Target, the chaperone TorD involved in maturation of the molybdoenzyme TorA, from Georgenia: MTQQVLGRSRAVGEAVAAVARAVGTPGPRSFADLHTVSWPVHDAESLRGAALLAESRLSAERPERLLVDHHRLFVGDAHRPPVAPPAPPATSGHALAGLLGRVGIAGPPDLAAALHAYAVLLEAPHEHGAARHELVHDHLLTWGTRCLSRAQLGAQSFCYQGVATLGLGLLRYAAAG

Starting minibinder: DKDYTEAENEQIIEEFFAAAKAYQASVGSDGNLNLSEAEFDDLVKTPEFKAWYAKHGDFYKQFYREYYGLDR

Predicted structure:
Amino acid sequence: MTQQVLGRSRAVGEAVAAVARAVGTPGPRSFADLHTVSWPVHDAESLRGAALLAESRLSAERPERLLVDHHRLFVGDAHRPPVAPPAPPATSGHALAGLLGRVGIAGPPDLAAALHAYAVLLEAPHEHGAARHELVHDHLLTWGTRCLSRAQLGAQSFCYQGVATLGLGLLRYAAAG
Amino acid sequence: DKDYTEAENEQIIEEFFAAAKAYQASVGSDGNLNLSEAEFDDLVKTPEFKAWYAKHGDFYKQFYREYYGLDR
């Protein structure tokens, strides 16, 4: 494993973890990481995502909007389902839970956990090829992409438009590797 | 600055949503938490939001500082 491959793997892992935190339970630290991470994806769509994150900061998007947008997109309530449900389809949930257990990731088997697991597996990329392949091809590139696509279309904040757009860019990167 | 636990984040945010829904009820909205910028401006003037802020203002200020990079 060359130094360049390990450096890129770490950068992707850090970016994926930042997306995972923003999709999961938000808090002050979850959003701050979005601006400290180095985004390793540079296609035109990913650059637009980075510009949207920059706009969120430059326009001083209010924290209450970020909290409300997260709720609308991923949580919902009894009367309104989330716009971008982060749960796997029923046919995938058991398999994802098993994979998360093997990686040591606790919590519900949802998109945030799947992204977190991918970030963890990237820390030792030569040791987890089969698990990483399963996570990417059976979960992230299927229902994960669907979730982030719905979030990209449904987000009202610059922050979540950027997060979803960059998340999709990271998944395109994962597909190529 | 404080490292809030996941449980603390969830509780503080749920209390914020309760205040936001109280505002929406007061203006005849269905509690969908889909607020415009003008509605957010009105929300922050309500007694319910002010009570939330009196209790959790440190959470809000930390969020603001960390997200916008004002703590340098």

All structures and binding effects described here are computed, not measured.

## Position 63

Does F to W at position 63 leave the affinity of the starting binder intact?

Prediction: No, affinity drops. In binder helix 3, F63 lies against target G27, P28, F31, P63 and L67. The larger tryptophan reaches target L66 but leaves G27, a trade that does not clearly explain the drop. The starting design remains the parent, the best so far and the base for new mutations.

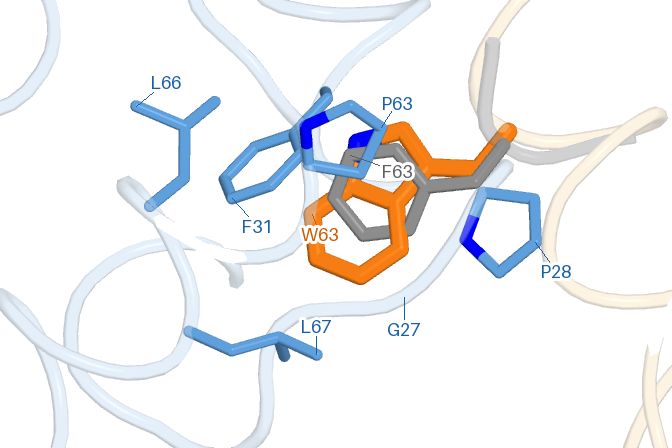
F to W at position 63, old side chain gray and new orange, with target G27, P28, F31, P63, L66 and L67 in blue. Only one of the repeated predictions is pictured each time, with dashes for its possible hydrogen bonds; the text follows the consensus of the predictions, so the two can differ.

## Positions 9 and 33

Can the variant with N to H at position 9 and L to G at position 33 out-bind the parent?

Prediction: No, it falls far short. In the parent, helix 1 residue N9 rests on target G27, and loop residue L33 on target H71. The variant cannot be placed reliably on the target. Glycine may remove packing and loosen the loop, but either mutation could be responsible.

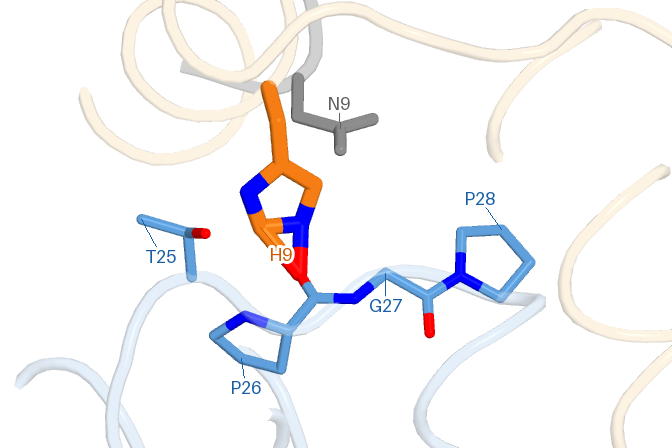
N to H at position 9, with target T25, P26, G27 and P28.

## Positions 30 and 35

Should the variant with D to W at position 30 and L to K at position 35 bind worse than the parent?

Prediction: Yes, it should bind worse. In the binder's loop, position 30 trades a salt bridge with target R80 for packing on target V68, and position 35 loses its backbone hydrogen bond to target R65. Binder K21 also loses its salt bridge to target D77. The new packing probably cannot repay these polar losses.

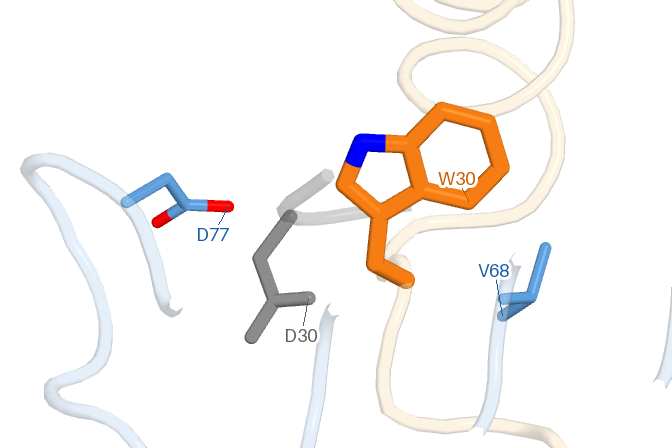
D to W at position 30, with target V68 and D77 and the old binder overlaid on the new pose.

## Positions 31 and 68

Do G to H at position 31 and Y to W at position 68 make the binder stick better?

Prediction: No, they make binding worse. Binder loop position 31 has no stable target contact either way. In helix 3, Y68 lies against target R57, A60 and E61 and hydrogen-bonds to the backbone of A60, E61 and R62. Tryptophan keeps only the A60 packing, so the missing tyrosine hydroxyl is a plausible cause.

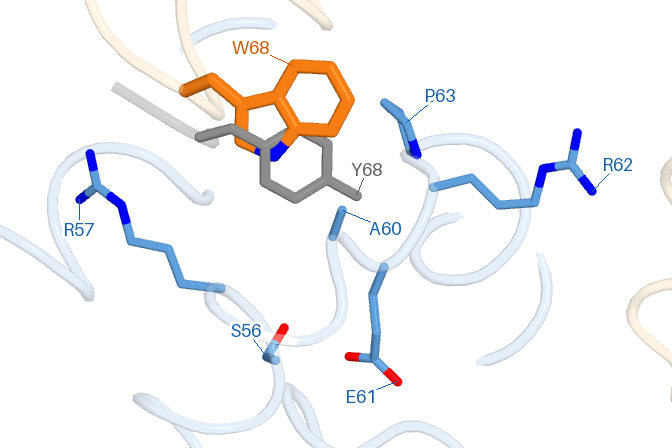
Y to W at position 68, with target R57, A60, E61 and R62.

## Position 59

Does F to W at position 59 leave binding intact?

Prediction: Yes, and it improves it. In binder helix 3, F59 rests on target P28. Tryptophan keeps that contact and reaches target L67, its larger ring apparently spanning the two nonpolar residues. Binder E10 also meets target T25, and binder F16 meets target L67. This variant becomes the parent.

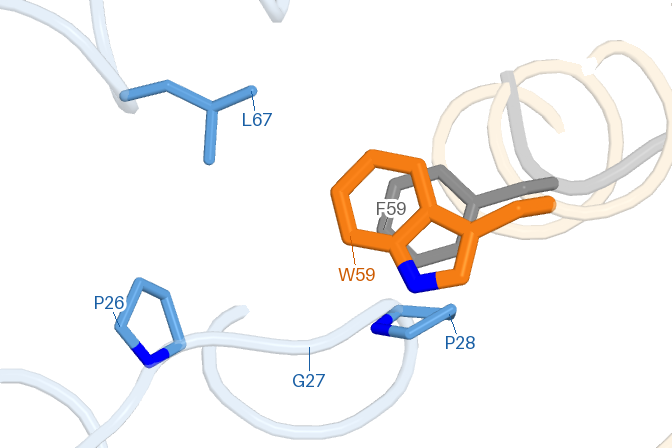
F to W at position 59, with target P26, G27, P28 and L67.

## Positions 10 and 59

Does binding rise after E to T at position 10 and W to I at position 59?

Prediction: No, it falls sharply. In binder helix 1, threonine only grazes target T25, where E10 packs. Binder I59 holds target P28 but loses L67. Both shorter side chains thus give up contacts that came with W59, which may explain the fall.

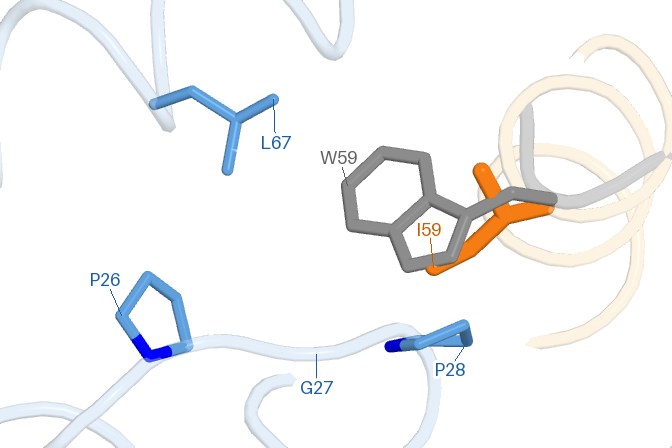
W to I at position 59, with target P26, G27, P28 and L67.

## Positions 3 and 37

Do D to M at position 3 and E to W at position 37 leave affinity intact?

Prediction: No, affinity drops steeply. Binder loop residue D3 forms a salt bridge with target R29, and helix 2 residue E37 with target R62 and R65. Methionine merely leans on R29, and tryptophan on target R65 and Q156. Removing negative charge opposite these arginines is the likely cost.

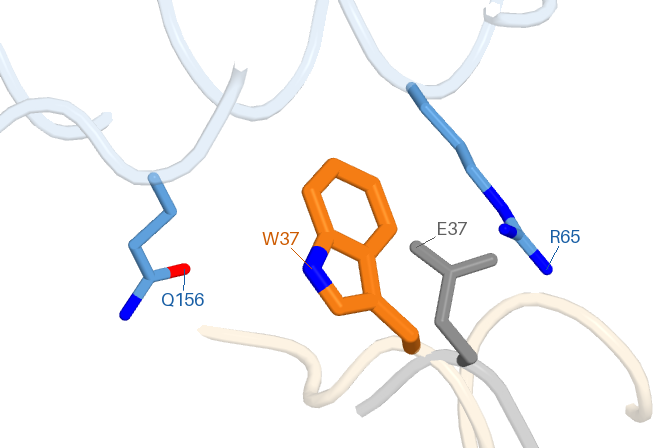
E to W at position 37, with target R65 and Q156 and the old binder overlaid on the new pose.

## Position 13

Can the variant with I to V at position 13 out-bind the parent?

Prediction: Yes, it can. In binder helix 1, I13 packs against target P26 and L67, which the smaller valine only brushes. Binder W59 gains contact with target G27. The trim may let neighbors settle closer, though the contacts alone do not explain the gain. V13 is carried forward.

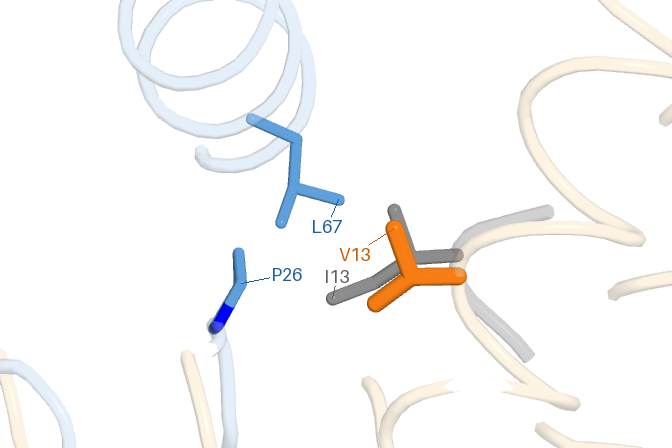
I to V at position 13, with target P26 and L67.

## Positions 34 and 37

Should the variant with N to Q at position 34 and E to Y at position 37 bind worse than the parent?

Prediction: Yes, far worse. Binder loop position 34 exchanges a hydrogen bond to target Q156 for packing on target R72. Binder Y37 hydrogen-bonds to target R65, but the salt bridges to R62 and R65 are gone. A neutral side chain seems a poor substitute for glutamate, although position 34 may share the blame.

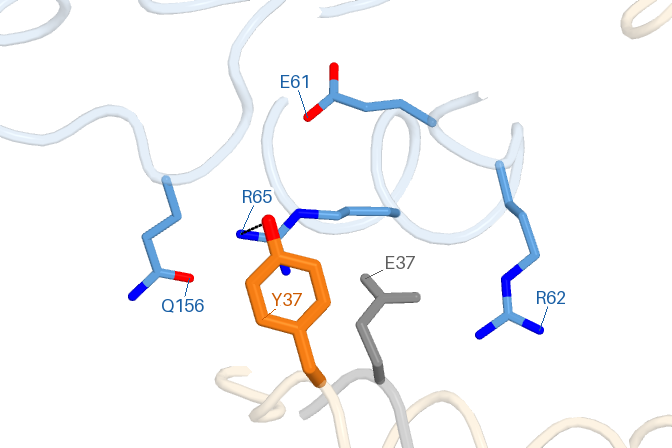
E to Y at position 37, with target E61, R62, R65 and Q156.

## Positions 34 and 59

Do N to L at position 34 and W to F at position 59 make the binder stick better?

Prediction: No, they make binding much worse. Binder L34 rests on target R72, and its nonpolar side chain cannot keep the hydrogen bond to target Q156. Binder F59 retains target G27 and P28 but falls short of L67. Both losses plausibly contribute.

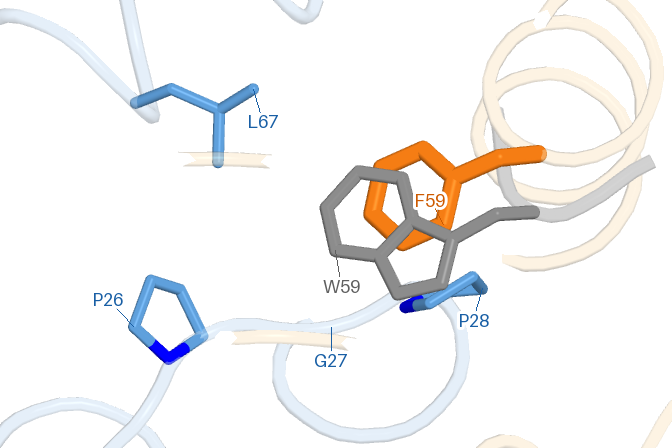
W to F at position 59, with target P26, G27, P28 and L67.

## Positions 40 and 63

Do F to L at position 40 and F to W at position 63 leave binding intact?

Prediction: Yes, and they improve it. In binder helix 2, L40 keeps target R62, E64 and R65 but releases V68. Binder W63 adds target P26 to all of phenylalanine's contacts, and binder E66 gains a salt bridge with target R29. Since W63 alone is unfavorable in the starting design, its effect may depend on L40, V13 or W59. Both mutations enter the parent.

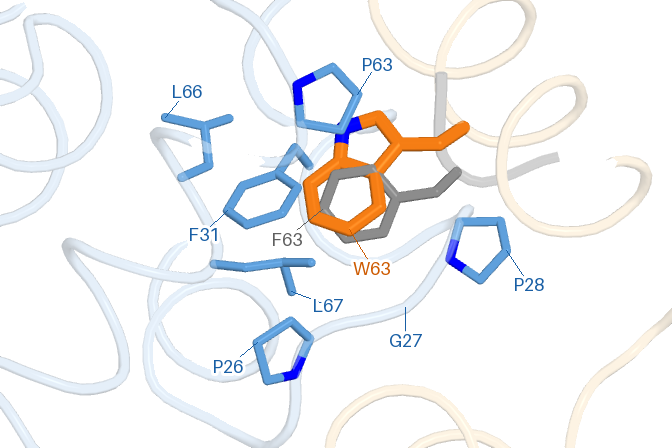
F to W at position 63, with target P26, G27, P28, F31, P63, L66 and L67.

## Position 3

Does binding rise after D to E at position 3?

Prediction: No, it stays about flat. Glutamate keeps the charge but loses the salt bridge to target R29, suggesting that this pairing adds little. The parent keeps D3.

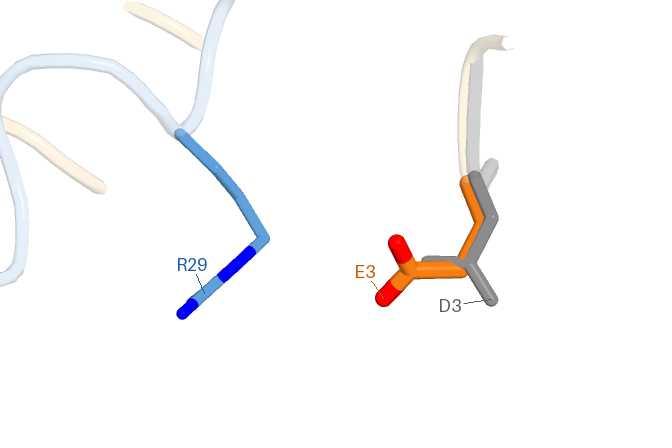
D to E at position 3, with target R29.

## Positions 35 and 41

Do L to V at position 35 and D to Y at position 41 leave affinity intact?

Prediction: No, affinity drops greatly. Binder L35 only skims the target here, while valine makes a backbone hydrogen bond to target R65 and meets V68, D69 and Q156. In helix 2, however, Y41 has no lasting contact to replace the salt bridge from D41 to target R62. Binder E37 also loses its bridge to R62, and freeing that arginine probably outweighs the gains.

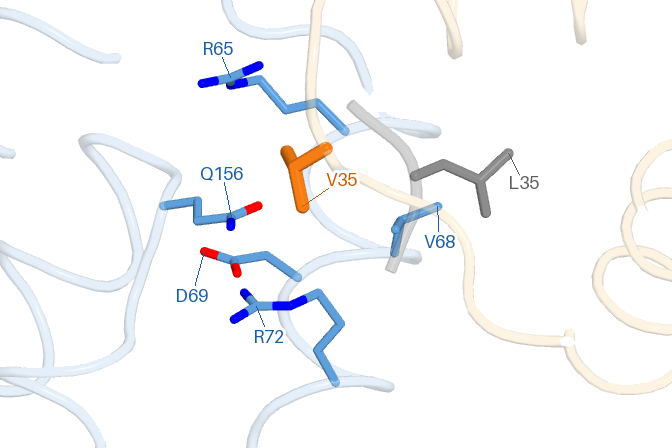
L to V at position 35, with target R65, V68, D69 and Q156 and the old binder overlaid on the new pose.

## Positions 35 and 60

Can the variant with L to E at position 35 and Y to L at position 60 out-bind the parent?

Prediction: No, it falls far short. Binder position 35 moves from skimming target R65 and V68 to skimming Q156. In helix 3, Y60 covers target P63 and E64 and hydrogen-bonds to E64. Leucine retains only the E64 packing, so the lost ring and hydroxyl may matter, as may the new charge at 35.

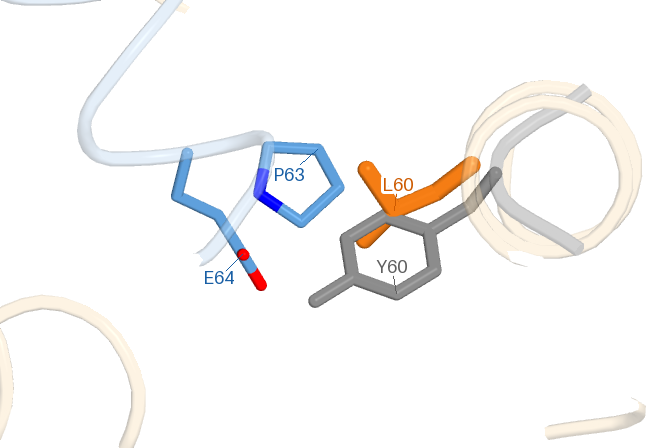
Y to L at position 60, with target P63 and E64.

## Position 6

Should the variant with E to S at position 6 bind worse than the parent?

Prediction: No, about the same. In binder helix 1, either side chain makes only glancing contact with target T25, so little seems at stake. The parent keeps E6.

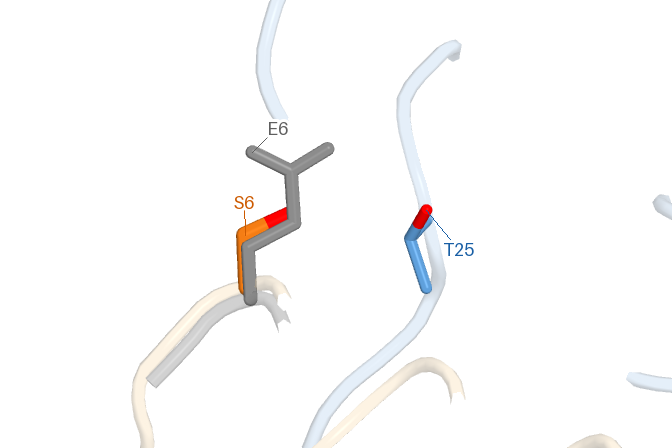
E to S at position 6, with target T25.

## Positions 6 and 63

Do E to T at position 6 and W to M at position 63 make the binder stick better?

Prediction: No, binding stays roughly where it is. Binder T6 still grazes target T25. Binder M63 keeps target G27, P28, F31 and P63 but loses P26, L66 and L67. New packing by binder N9, V13 and F16 may compensate. The parent is unchanged.

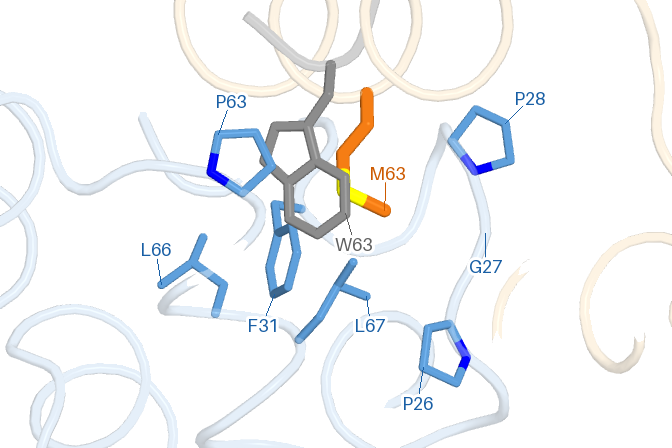
W to M at position 63, with target P26, G27, P28, F31, P63, L66 and L67.

## Positions 3 and 17

Do D to S at position 3 and F to I at position 17 leave binding intact?

Prediction: Yes, and they improve it. Binder S3 gives up the salt bridge to target R29. In helix 1, F17 touches target L67, V68 and H71, while isoleucine keeps only H71. The gain may be indirect: binder V13 and F16 now pack against target P26 and V68 respectively, and binder K21 forms a salt bridge with target D77. Both mutations are kept.

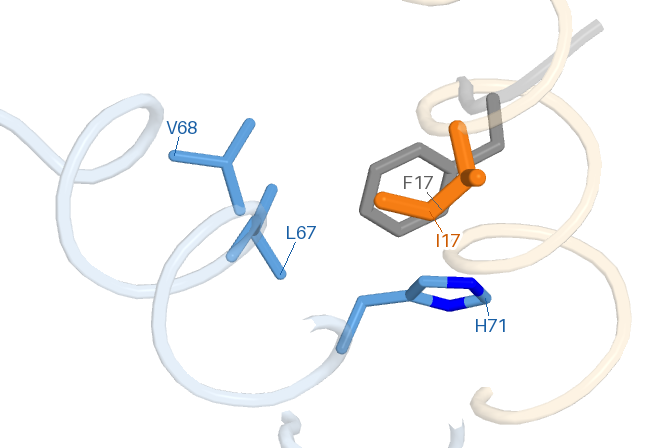
F to I at position 17, with target L67, V68 and H71.

## What this target wants

The best design carries S3, V13, I17, L40, W59 and W63, and is predicted to bind far better than the start: DKSYTEAENEQIVEEFIAAAKAYQASVGSDGNLNLSEAELDDLVKTPEFKAWYAKHGDWYKQWYREYYGLDR

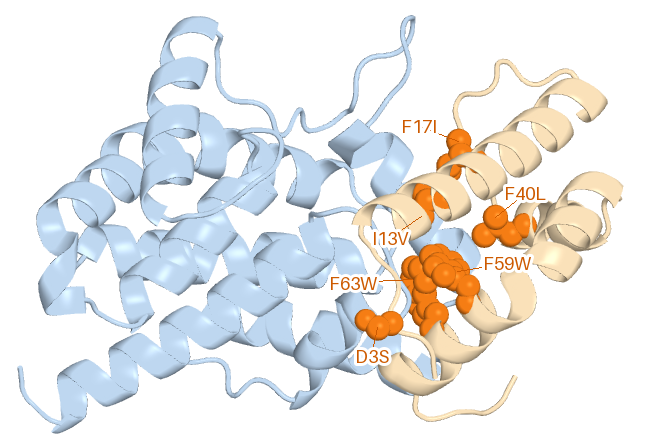
The final complex, target pale blue and binder pale orange, with side chains that differ from the start as orange spheres.

The predictions favor large nonpolar side chains in binder helix 3 against the target patch around P28, F31 and L67. Binder position 59 prefers tryptophan to phenylalanine, while 63 accepts phenylalanine, tryptophan or methionine, depending on the rest of the design. Bigger is not always favored: valine suits binder position 13, and I17 and L40 each appear in an improved pair.

They also favor acidic binder residues at 37 and 41 facing target R62 and R65, hydrogen-bonding tyrosines at binder 60 and 68, and a binder loop that keeps D30, L33 and N34. This evidence comes from paired mutations, so individual shares are uncertain. Binder positions 3 and 6 appear tolerant of polar replacements. The changes to avoid, by these predictions, are aromatics in place of the acids at 30, 37 and 41, a smaller side chain at 59, and loss of the tyrosine at 60 or 68.